# Side-chain replacements in an antibody Fv modelled against a HicA family toxin

The target was a type II toxin-antitoxin HicA family toxin from Actinomycetes, or possibly one domain of it.

Target sequence: MPVLVMAPLTSATMGEQWPSLRGRRMRAILERLCGDPVRREGSHCTFRSPKTGELFTFAYHDNREIRGHMVRRILVVDVGLKTEEARREAR

Starting Fv, numbered sequentially along each chain: VH: QVQLQESGPGLVAPSQSLSITCTVSGFSLTKYVVNWVRQPPGKGLEWLGMIFEDDDKAYNSALKSRLSISKDNSKSQVFLKMNSLHTDDTARYYCARTRLGGIAYWGQGTTVTVSS VL: DIVLTQSPASLSASVGETVTITCRASGNVYSFFAWYQQKQGKSPQLLVYYADSLEDGVPSRFSGSGSGTQYSLKINSLQPDDFGSYYCQHYNYNRVTFGGGTKLEIK

The predicted pose of the binder on its target:
């Protein structure tokens, strides 16, 4: 029976993952890039996108982990950073 | 179509106050940010401040103590007031609206000369 | 506060030449960066926003580039209508800053 050889994981594959961030870290990044929240209601903060001027809401808890795909979405889509800028911010 | 038009006093004496009205059309002040920018003769552009759709404001820190921006949404007018004028305040004054992070729409500007 | 240092302050060039105007920021301004053209006696006109996006109606011979603290406007194959003044601009949530300007003159 033929042996199935799995390709080894490369550093490029691992390097494409976005890191998870704690809520307090993401809030600090957003406040630096977008200013103070336009509105805060409990754990929800509303910020203005510096790229589009549109409002977006971030649900935040200091110690909760924000998964990598959401980190990317917030920084690239909502805030409007270029992908490389966003990767640098998320390090 | 988006338009902005400035109306100001032309000539003002030093130490007096400047008031300029920006009348806008083709968009609502409840949805867009308006900027004020000036340009002294032969010199570059200087941002003065902006007023947000929710009436929040930001000012050039060097001029903040002398500036006031306000608006009347129902009249589609934005107002710039500057106190304690100097001859260095002689400039063309523009109001302008942002789009996608750039200032895409500019009035024609109004010239204000501060001279005794 | 972010300071923009725009260079050169003036530039002489001939029709058909390619020129580059640069702008250096005193801190990281990300891609929240724009370029404007102003012809004598006229209002400024937006050329480039978001560092490298061309405004509608701007000829493709104009291009913006850069990241971090250094940004450039390139004008390929200068036309007579391109002579005038150029300004870089950074914007964020509560501030707009212009560079000092570059006067582009016909040689």
């Amino acid at each position: 029976m033929p042996v199935l050889v799995m390709a080894p994981l490369t550093s490029a594959t691992m390097g494409e993952q976005w890191p998870s961030l704690r809520g307090r870290r993401m809030r600090a990044i957003l406040e630096r890039l977008c200013g103070d929240p336009v509105r805060r209601e409990g754990s929800h903060c509303t910020f203005r996108s510096p790229k589009t001027g549109e409002l977006f809401t971030f649900a935040y808890h200091d110690n909760r982990e924000i998964r990598g795909h959401m980190v990317r979405r917030i920084l690239v889509v909502d805030v409007g950073l270029k992908t490389e800028e966003a990767r640098r911010e998320a390090r | 179509q988006v338009q902005l038009q400035e109306s100001g006093p032309g000539l003002v004496a030093p130490s007096q106050s400047l008031s300029i009205t920006c009348t806008v059309s083709g968009f609502s002040l409840t949805k867009y940010v308006v900027n004020w920018v000036r340009q002294p003769p032969g010199k570059g552009l200087e941002w003065l401040g902006m007023i947000f759709e929710d009436d929040d404001k930001a000012y050039n820190s060097a001029l903040k103590s002398r500036l006031s921006i306000s608006k009347d949404n129902s009249k589609s007018q934005v107002f710039l007031k500057m106190n304690s004028l100097h001859t260095d305040d002689t400039a063309r004054y523009y109001c302008a609206r942002t789009r996608l992070g750039g200032i895409a729409y500019w009035g024609q500007g109004t010239t204000v000369t501060v001279s005794s | 506060d972010i300071v923009l240092t725009q260079s050169p302050a003036s530039l002489s060039a001939s029709v058909g030449e390619t020129v580059t105007i640069t702008c250096r920021a005193s801190g990281n301004v990300y891609s929240f960066f724009a370029w404007y053209q102003q012809k004598q006696g006229k209002s400024p006109q937006l050329l480039v926003y978001y560092a490298d996006s061309l405004e509608d109606g701007v000829p493709s011979r104009f291009s913006g580039s850069g990241s971090g603290t250094q940004y450039s406007l390139k004008i390929n194959s200068l036309q007579p209508d391109d002579f005038g003044s150029y300004y870089c601009q950074h914007y964020n949530y509560n501030r707009v800053t212009f560079g000092g300007g570059t006067k582009l003159e016909i040689k």

All structures and effects on binding described here were predicted computationally, and none was measured in a laboratory.

## Light F32Q and light Y93T

In the starting design, the first parent, light F32 lay against target P50, K51 and L81, and light Y93 against C34 and G35. Replacing both greatly reduced predicted binding. The variant could not be placed reliably, perhaps because smaller polar side chains covered these largely nonpolar patches poorly.

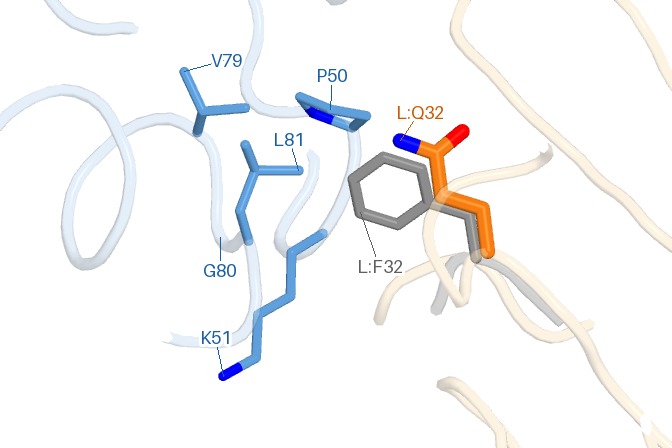
Light F32Q, laid onto the parent's pose, with the old side chain gray, the new one orange and target P50, K51, V79, G80 and L81 blue. Throughout, dashed lines are the polar contacts of just the one model drawn; the description keeps to bonds found in a majority of the models.

## Heavy G101I and light S31L

Heavy G101 grazed target K51, while light S31 touched K82 and hydrogen-bonded to E85. Predicted affinity fell sharply with these replacements. No dependable complex emerged; either branched, hydrophobic side chain may have suited its charged surroundings badly.

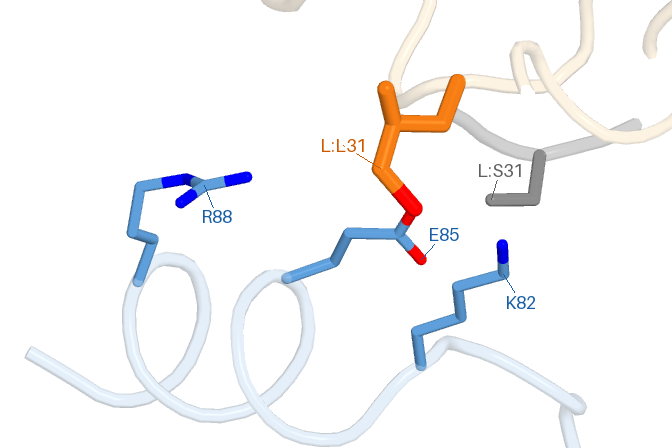
Light S31L beside target K82, E85 and R88.

## Light N28R and light Y50E

Light N28 had no consistent contact, whereas light Y50 rested on target K51, G80 and K82 and hydrogen-bonded to the G80 backbone. This pair came out far behind in the prediction. Its binding mode was uncertain. Glutamate might complement the lysines' charge, but probably could not substitute for a ring lying along their aliphatic stems.

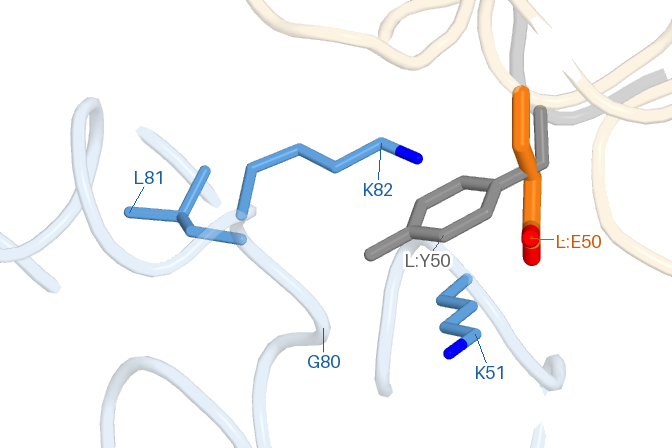
Light Y50E with target K51, G80, L81 and K82.

## Heavy F52Q and light Y93D

Heavy F52 leaned on target R48, and light Y93 covered C34 and G35. The predicted effect was strongly negative. Without a trustworthy pose, the loss of either aromatic contact remained a plausible cause.

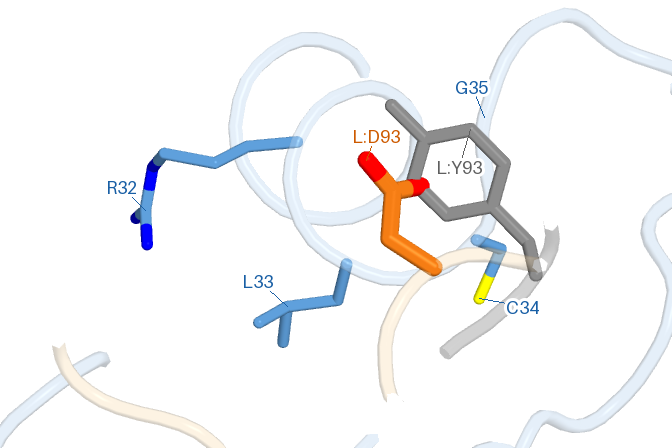
Light Y93D, laid onto the parent's pose, near target R32, L33, C34 and G35.

## Heavy R99K and heavy L100E

Heavy R99 made no lasting contact, and heavy L100 only brushed target K51. Predicted binding improved, and the variant became the parent. The contacts stayed much the same and did not explain the gain, although an acidic residue near K51 may have been electrostatically favorable.

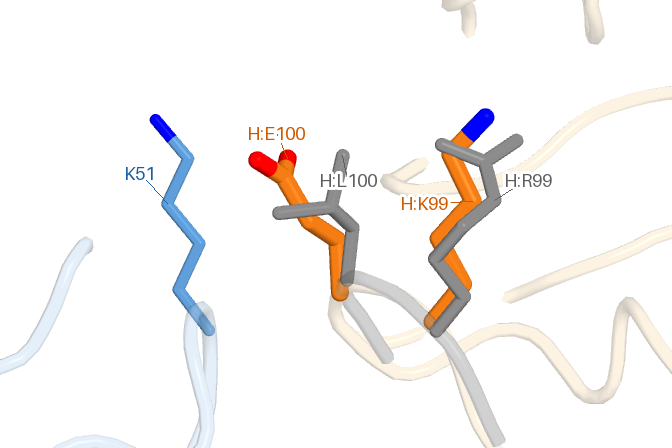
Heavy L100E and R99K with target K51.

## Heavy F52L and light Y91K

Heavy F52 lay against target R48, while light Y91 skimmed P50. The variant scored below the parent in the prediction. Both contacts persisted. Leucine may have matched arginine's flat guanidinium group less well than a ring, or the added lysine may have been unwelcome near target K51.

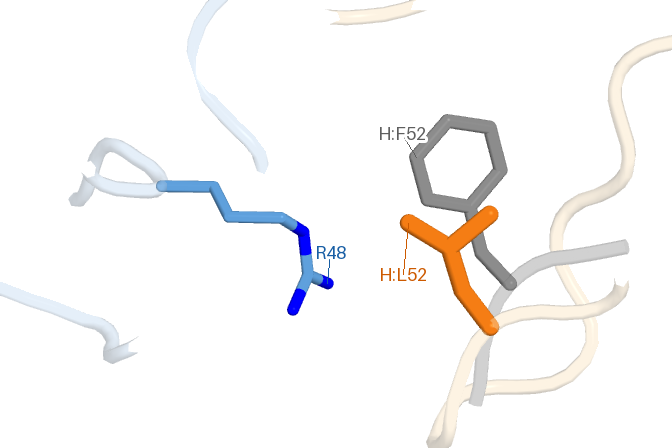
Heavy F52L next to target R48.

## Heavy G101P and light Y30R

Heavy G101 sat at the edge of target K51; light Y30 contacted L33, L81, E85 and E89 and hydrogen-bonded to E89. Predicted affinity dropped steeply. No convincing arrangement was found. Proline could have distorted the heavy loop, or arginine could have been a poor partner for the leucines.

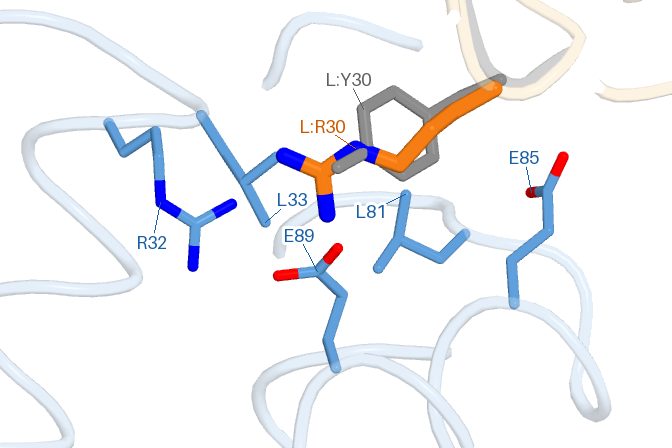
Light Y30R, laid onto the parent's pose, among target R32, L33, L81, E85 and E89.

## Heavy E100L and light Y30R

This trial restored leucine at heavy 100, where glutamate grazed target K51, and again replaced light Y30 on its patch of leucines and glutamates. Predicted binding was much reduced. The pose was again unresolved, casting suspicion on the recurring arginine, though part of the earlier improving pair had also been undone.

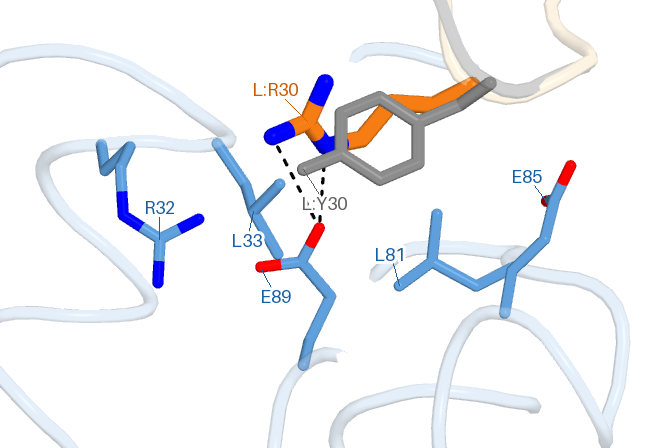
Light Y30R with target R32, L33, L81, E85 and E89.

## Light Y50F and light Y93D

Light Y50 hydrogen-bonded to the target G80 backbone between K51 and K82, and light Y93 touched C34 and G35. The pair scored far below the parent in the prediction. It had no well-defined pose. Phenylalanine lacks the bonding hydroxyl, but aspartate at light 93, now in a second large loss, could equally have been responsible.

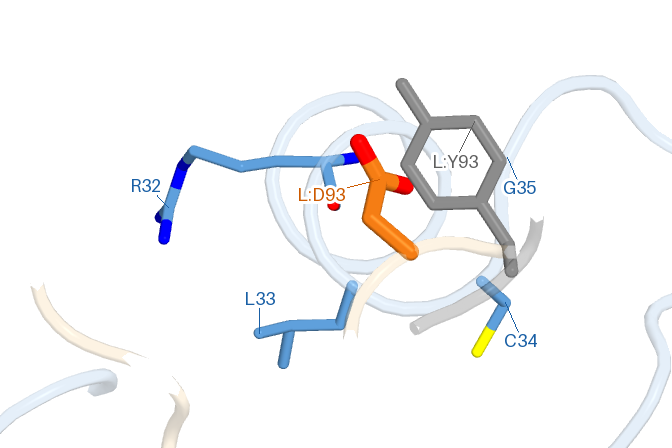
Light Y93D, laid onto the parent's pose, beside target R32, L33, C34 and G35.

## Light S31A and light Y91H

Light S31 touched target K82 and bonded to E85 through both backbone and side chain; light Y91 scarcely reached P50. Predicted binding was essentially unchanged, and the parent was kept. Alanine retained the K82 contact and backbone bond, while histidine bonded to the P50 backbone. The serine hydroxyl was therefore either dispensable or compensated for.

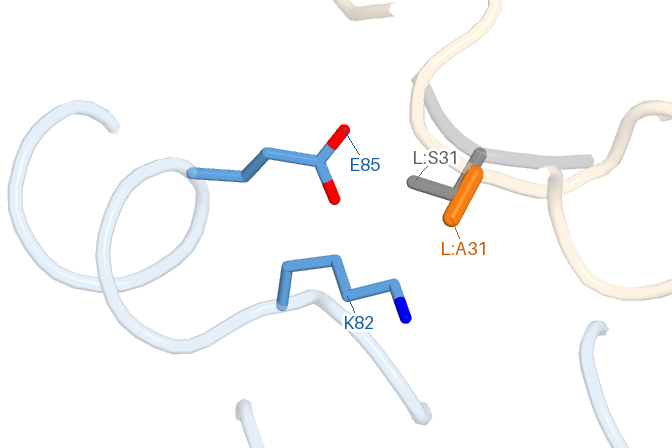
Light S31A with target K82 and E85.

## Heavy T30R and light Y30R

Heavy T30 had no regular partner, while light Y30 spanned target L33, L81, E85 and E89. With arginine at both, the predicted effect was heavily negative. The complex could not be modelled with confidence, and losing the tyrosine seemed the likelier cause.

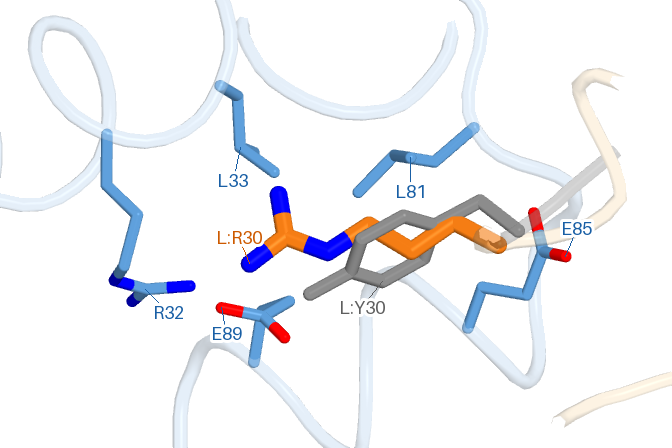
Light Y30R, laid onto the parent's pose, facing target R32, L33, L81, E85 and E89.

## Heavy E53Q and light Y93P

Heavy E53 formed a salt bridge with target R48, and light Y93 rested on C34 and G35. The variant came out ahead in the prediction and became the parent.

Heavy Q53 hydrogen-bonded to target E54 and the T52 backbone, heavy D56 took up a salt bridge with R48, and heavy F52 reached G53. Light P93 nestled against target C34, R48 and P50. Light 93 thus did not require an aromatic ring; a compact nonpolar residue apparently suited it, though the replacements could not be credited separately.

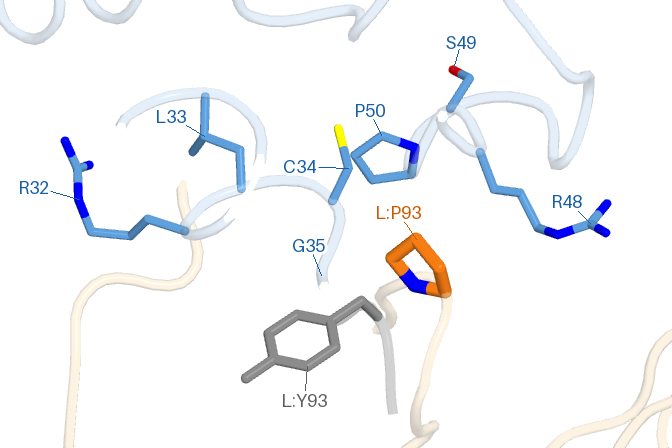
Light Y93P with target R32, L33, C34, G35, R48, S49 and P50.

## Heavy D54M and light S31H

In this parent, heavy D54 was salt-bridged to target R48, and light S31 engaged K82 and E85. Predicted affinity fell. Histidine preserved the serine's contacts, but methionine gave up the bridge and only brushed target L55. Also lost were the heavy F52 contact with G53, the heavy Q53 bond to T52 and a light Y50 backbone bond to K82. Removing the acid was the more probable cause.

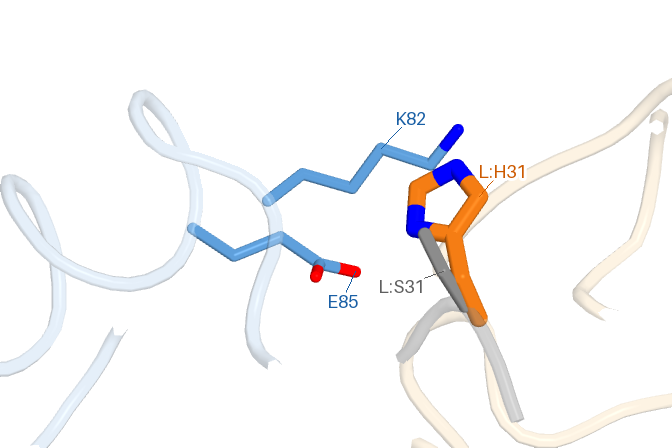
Light S31H beside target K82 and E85.

## Light Y30R and light D52E

Light Y30 occupied its site on target L33, L81, E85 and E89, and light D52 formed a salt bridge with K82. Predicted binding was severely reduced. The pose was indeterminate, as with every Y30R variant, so little could be concluded about lengthening the acid.

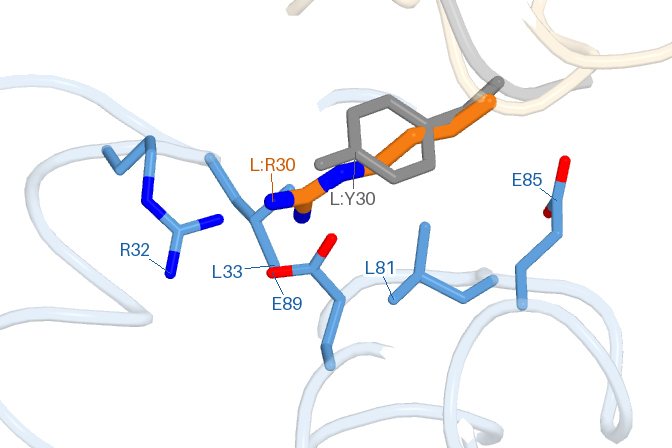
Light Y30R, laid onto the parent's pose, near target R32, L33, L81, E85 and E89.

## Heavy D54G and light Y30K

Heavy D54 paired with target R48, while light Y30 covered the leucines and glutamates and bonded to E89. These replacements finished far behind in the prediction. Glycine made no stable contact. Lysine touched target L33 and L81 and salt-bridged E89, but lost E85. The new ion pair apparently could not offset losing both the ring and the R48 bridge.

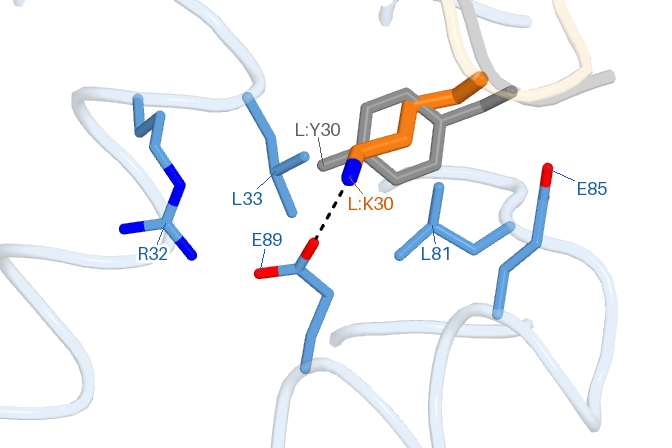
Light Y30K among target R32, L33, L81, E85 and E89.

## Heavy G101T and light N94R

Heavy G101 shared a backbone-to-backbone hydrogen bond with target K51, and light N94 grazed G35. The predicted effect was neutral, so the parent was retained. Threonine exchanged the bond for side-chain contact with K51, and arginine found no steady partner. Heavy E100 settled against target K51 and light Y91 against P50, perhaps balancing the loss.

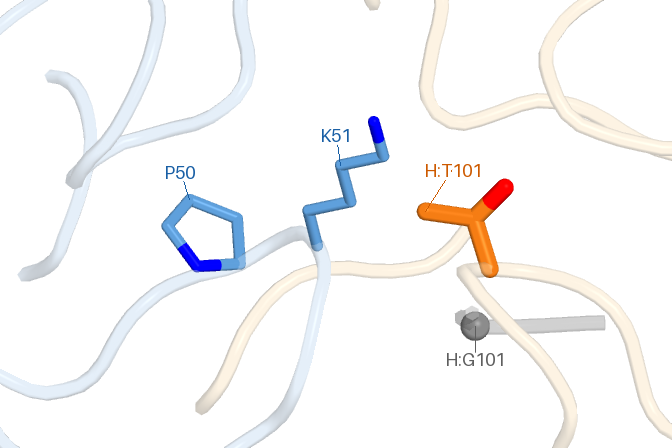
Heavy G101T with target P50 and K51.

## Light F32W and light P93I

Light F32 fitted against target P50, K51, G80 and L81, and light P93 against C34, R48 and P50. Enlarging both made predicted affinity fall substantially. Isoleucine kept the proline's partners; tryptophan reached V79 and bonded to the G80 backbone but left K51. Light Y30 lost its contact with target E85, and light S31 its backbone bond to it, suggesting that extra bulk had displaced their loop.

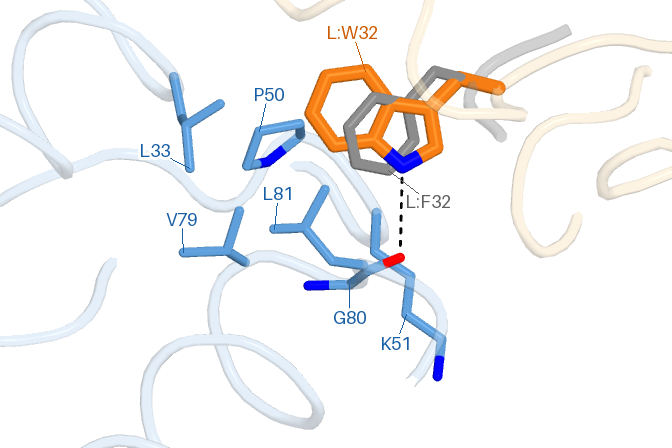
Light F32W with target L33, P50, K51, V79, G80 and L81.

## Heavy D56G and light N94R

Heavy D56 was salt-bridged to target R48, and light N94 lightly touched G35. Predicted binding improved, and both replacements were kept.

Glycine only brushed R48, and arginine skimmed target G35 and D36. Elsewhere, heavy D54 gained contact with target L55, heavy E100 with K51, and light Y30 bonded to R32. Removing a second acid beside R48 may have let the loop settle, though arginine's approach to the acidic D36 could also have helped.

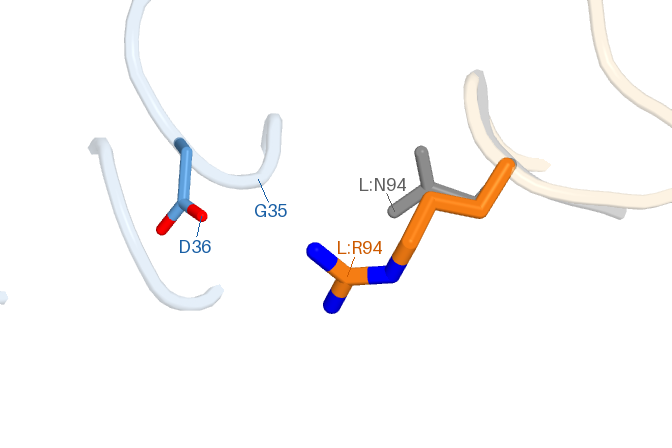
Light N94R near target G35 and D36.

## The resulting design and the target's preferences

The best design carried heavy E53Q, D56G, R99K and L100E with light Y93P and N94R. It scored far above the start in the prediction, with a confidently modelled interface.

Final sequence: VH: QVQLQESGPGLVAPSQSLSITCTVSGFSLTKYVVNWVRQPPGKGLEWLGMIFQDDGKAYNSALKSRLSISKDNSKSQVFLKMNSLHTDDTARYYCARTKEGGIAYWGQGTTVTVSS VL: DIVLTQSPASLSASVGETVTITCRASGNVYSFFAWYQQKQGKSPQLLVYYADSLEDGVPSRFSGSGSGTQYSLKINSLQPDDFGSYYCQHYNPRRVTFGGGTKLEIK

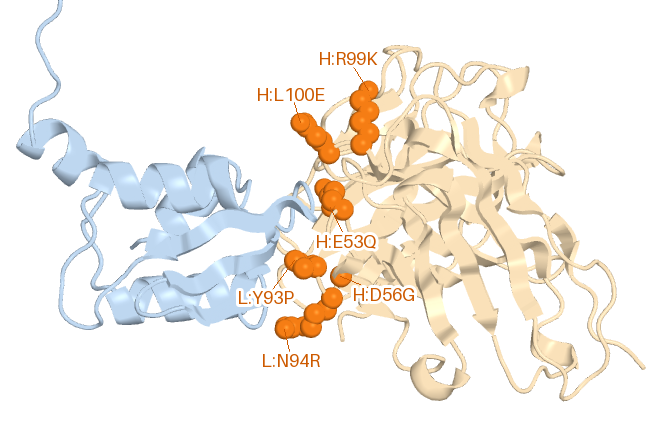
The final complex, with the target pale blue, the binder pale orange and side chains that differ from the start as orange spheres.

Because replacements came in pairs, preferences at single positions remained inferences. The predictions favored an aromatic core on the light chain: Y30 across target L33, L81, E85 and E89, F32 against P50 and L81, and Y50 between K51 and K82, bonding to G80. Around it, they favored proline at light 93 against target C34, R48 and P50, and retained the light D52 bridge to K82. Light 31 bonded to target E85 through its backbone and appeared to tolerate alanine.

On the heavy chain, the predictions favored F52 and a single acid, D54, at target R48, with neutral Q53 bonding to T52 and E54. Beside target K51 they favored glutamate at heavy 100 and glycine, or possibly threonine, at heavy 101.

They disfavored variants with a basic residue at light 30, a smaller polar or bulkier residue at light 32, loss of tyrosine at light 50, aspartate or threonine at light 93, or removal of the heavy 52 ring or heavy 54 acid.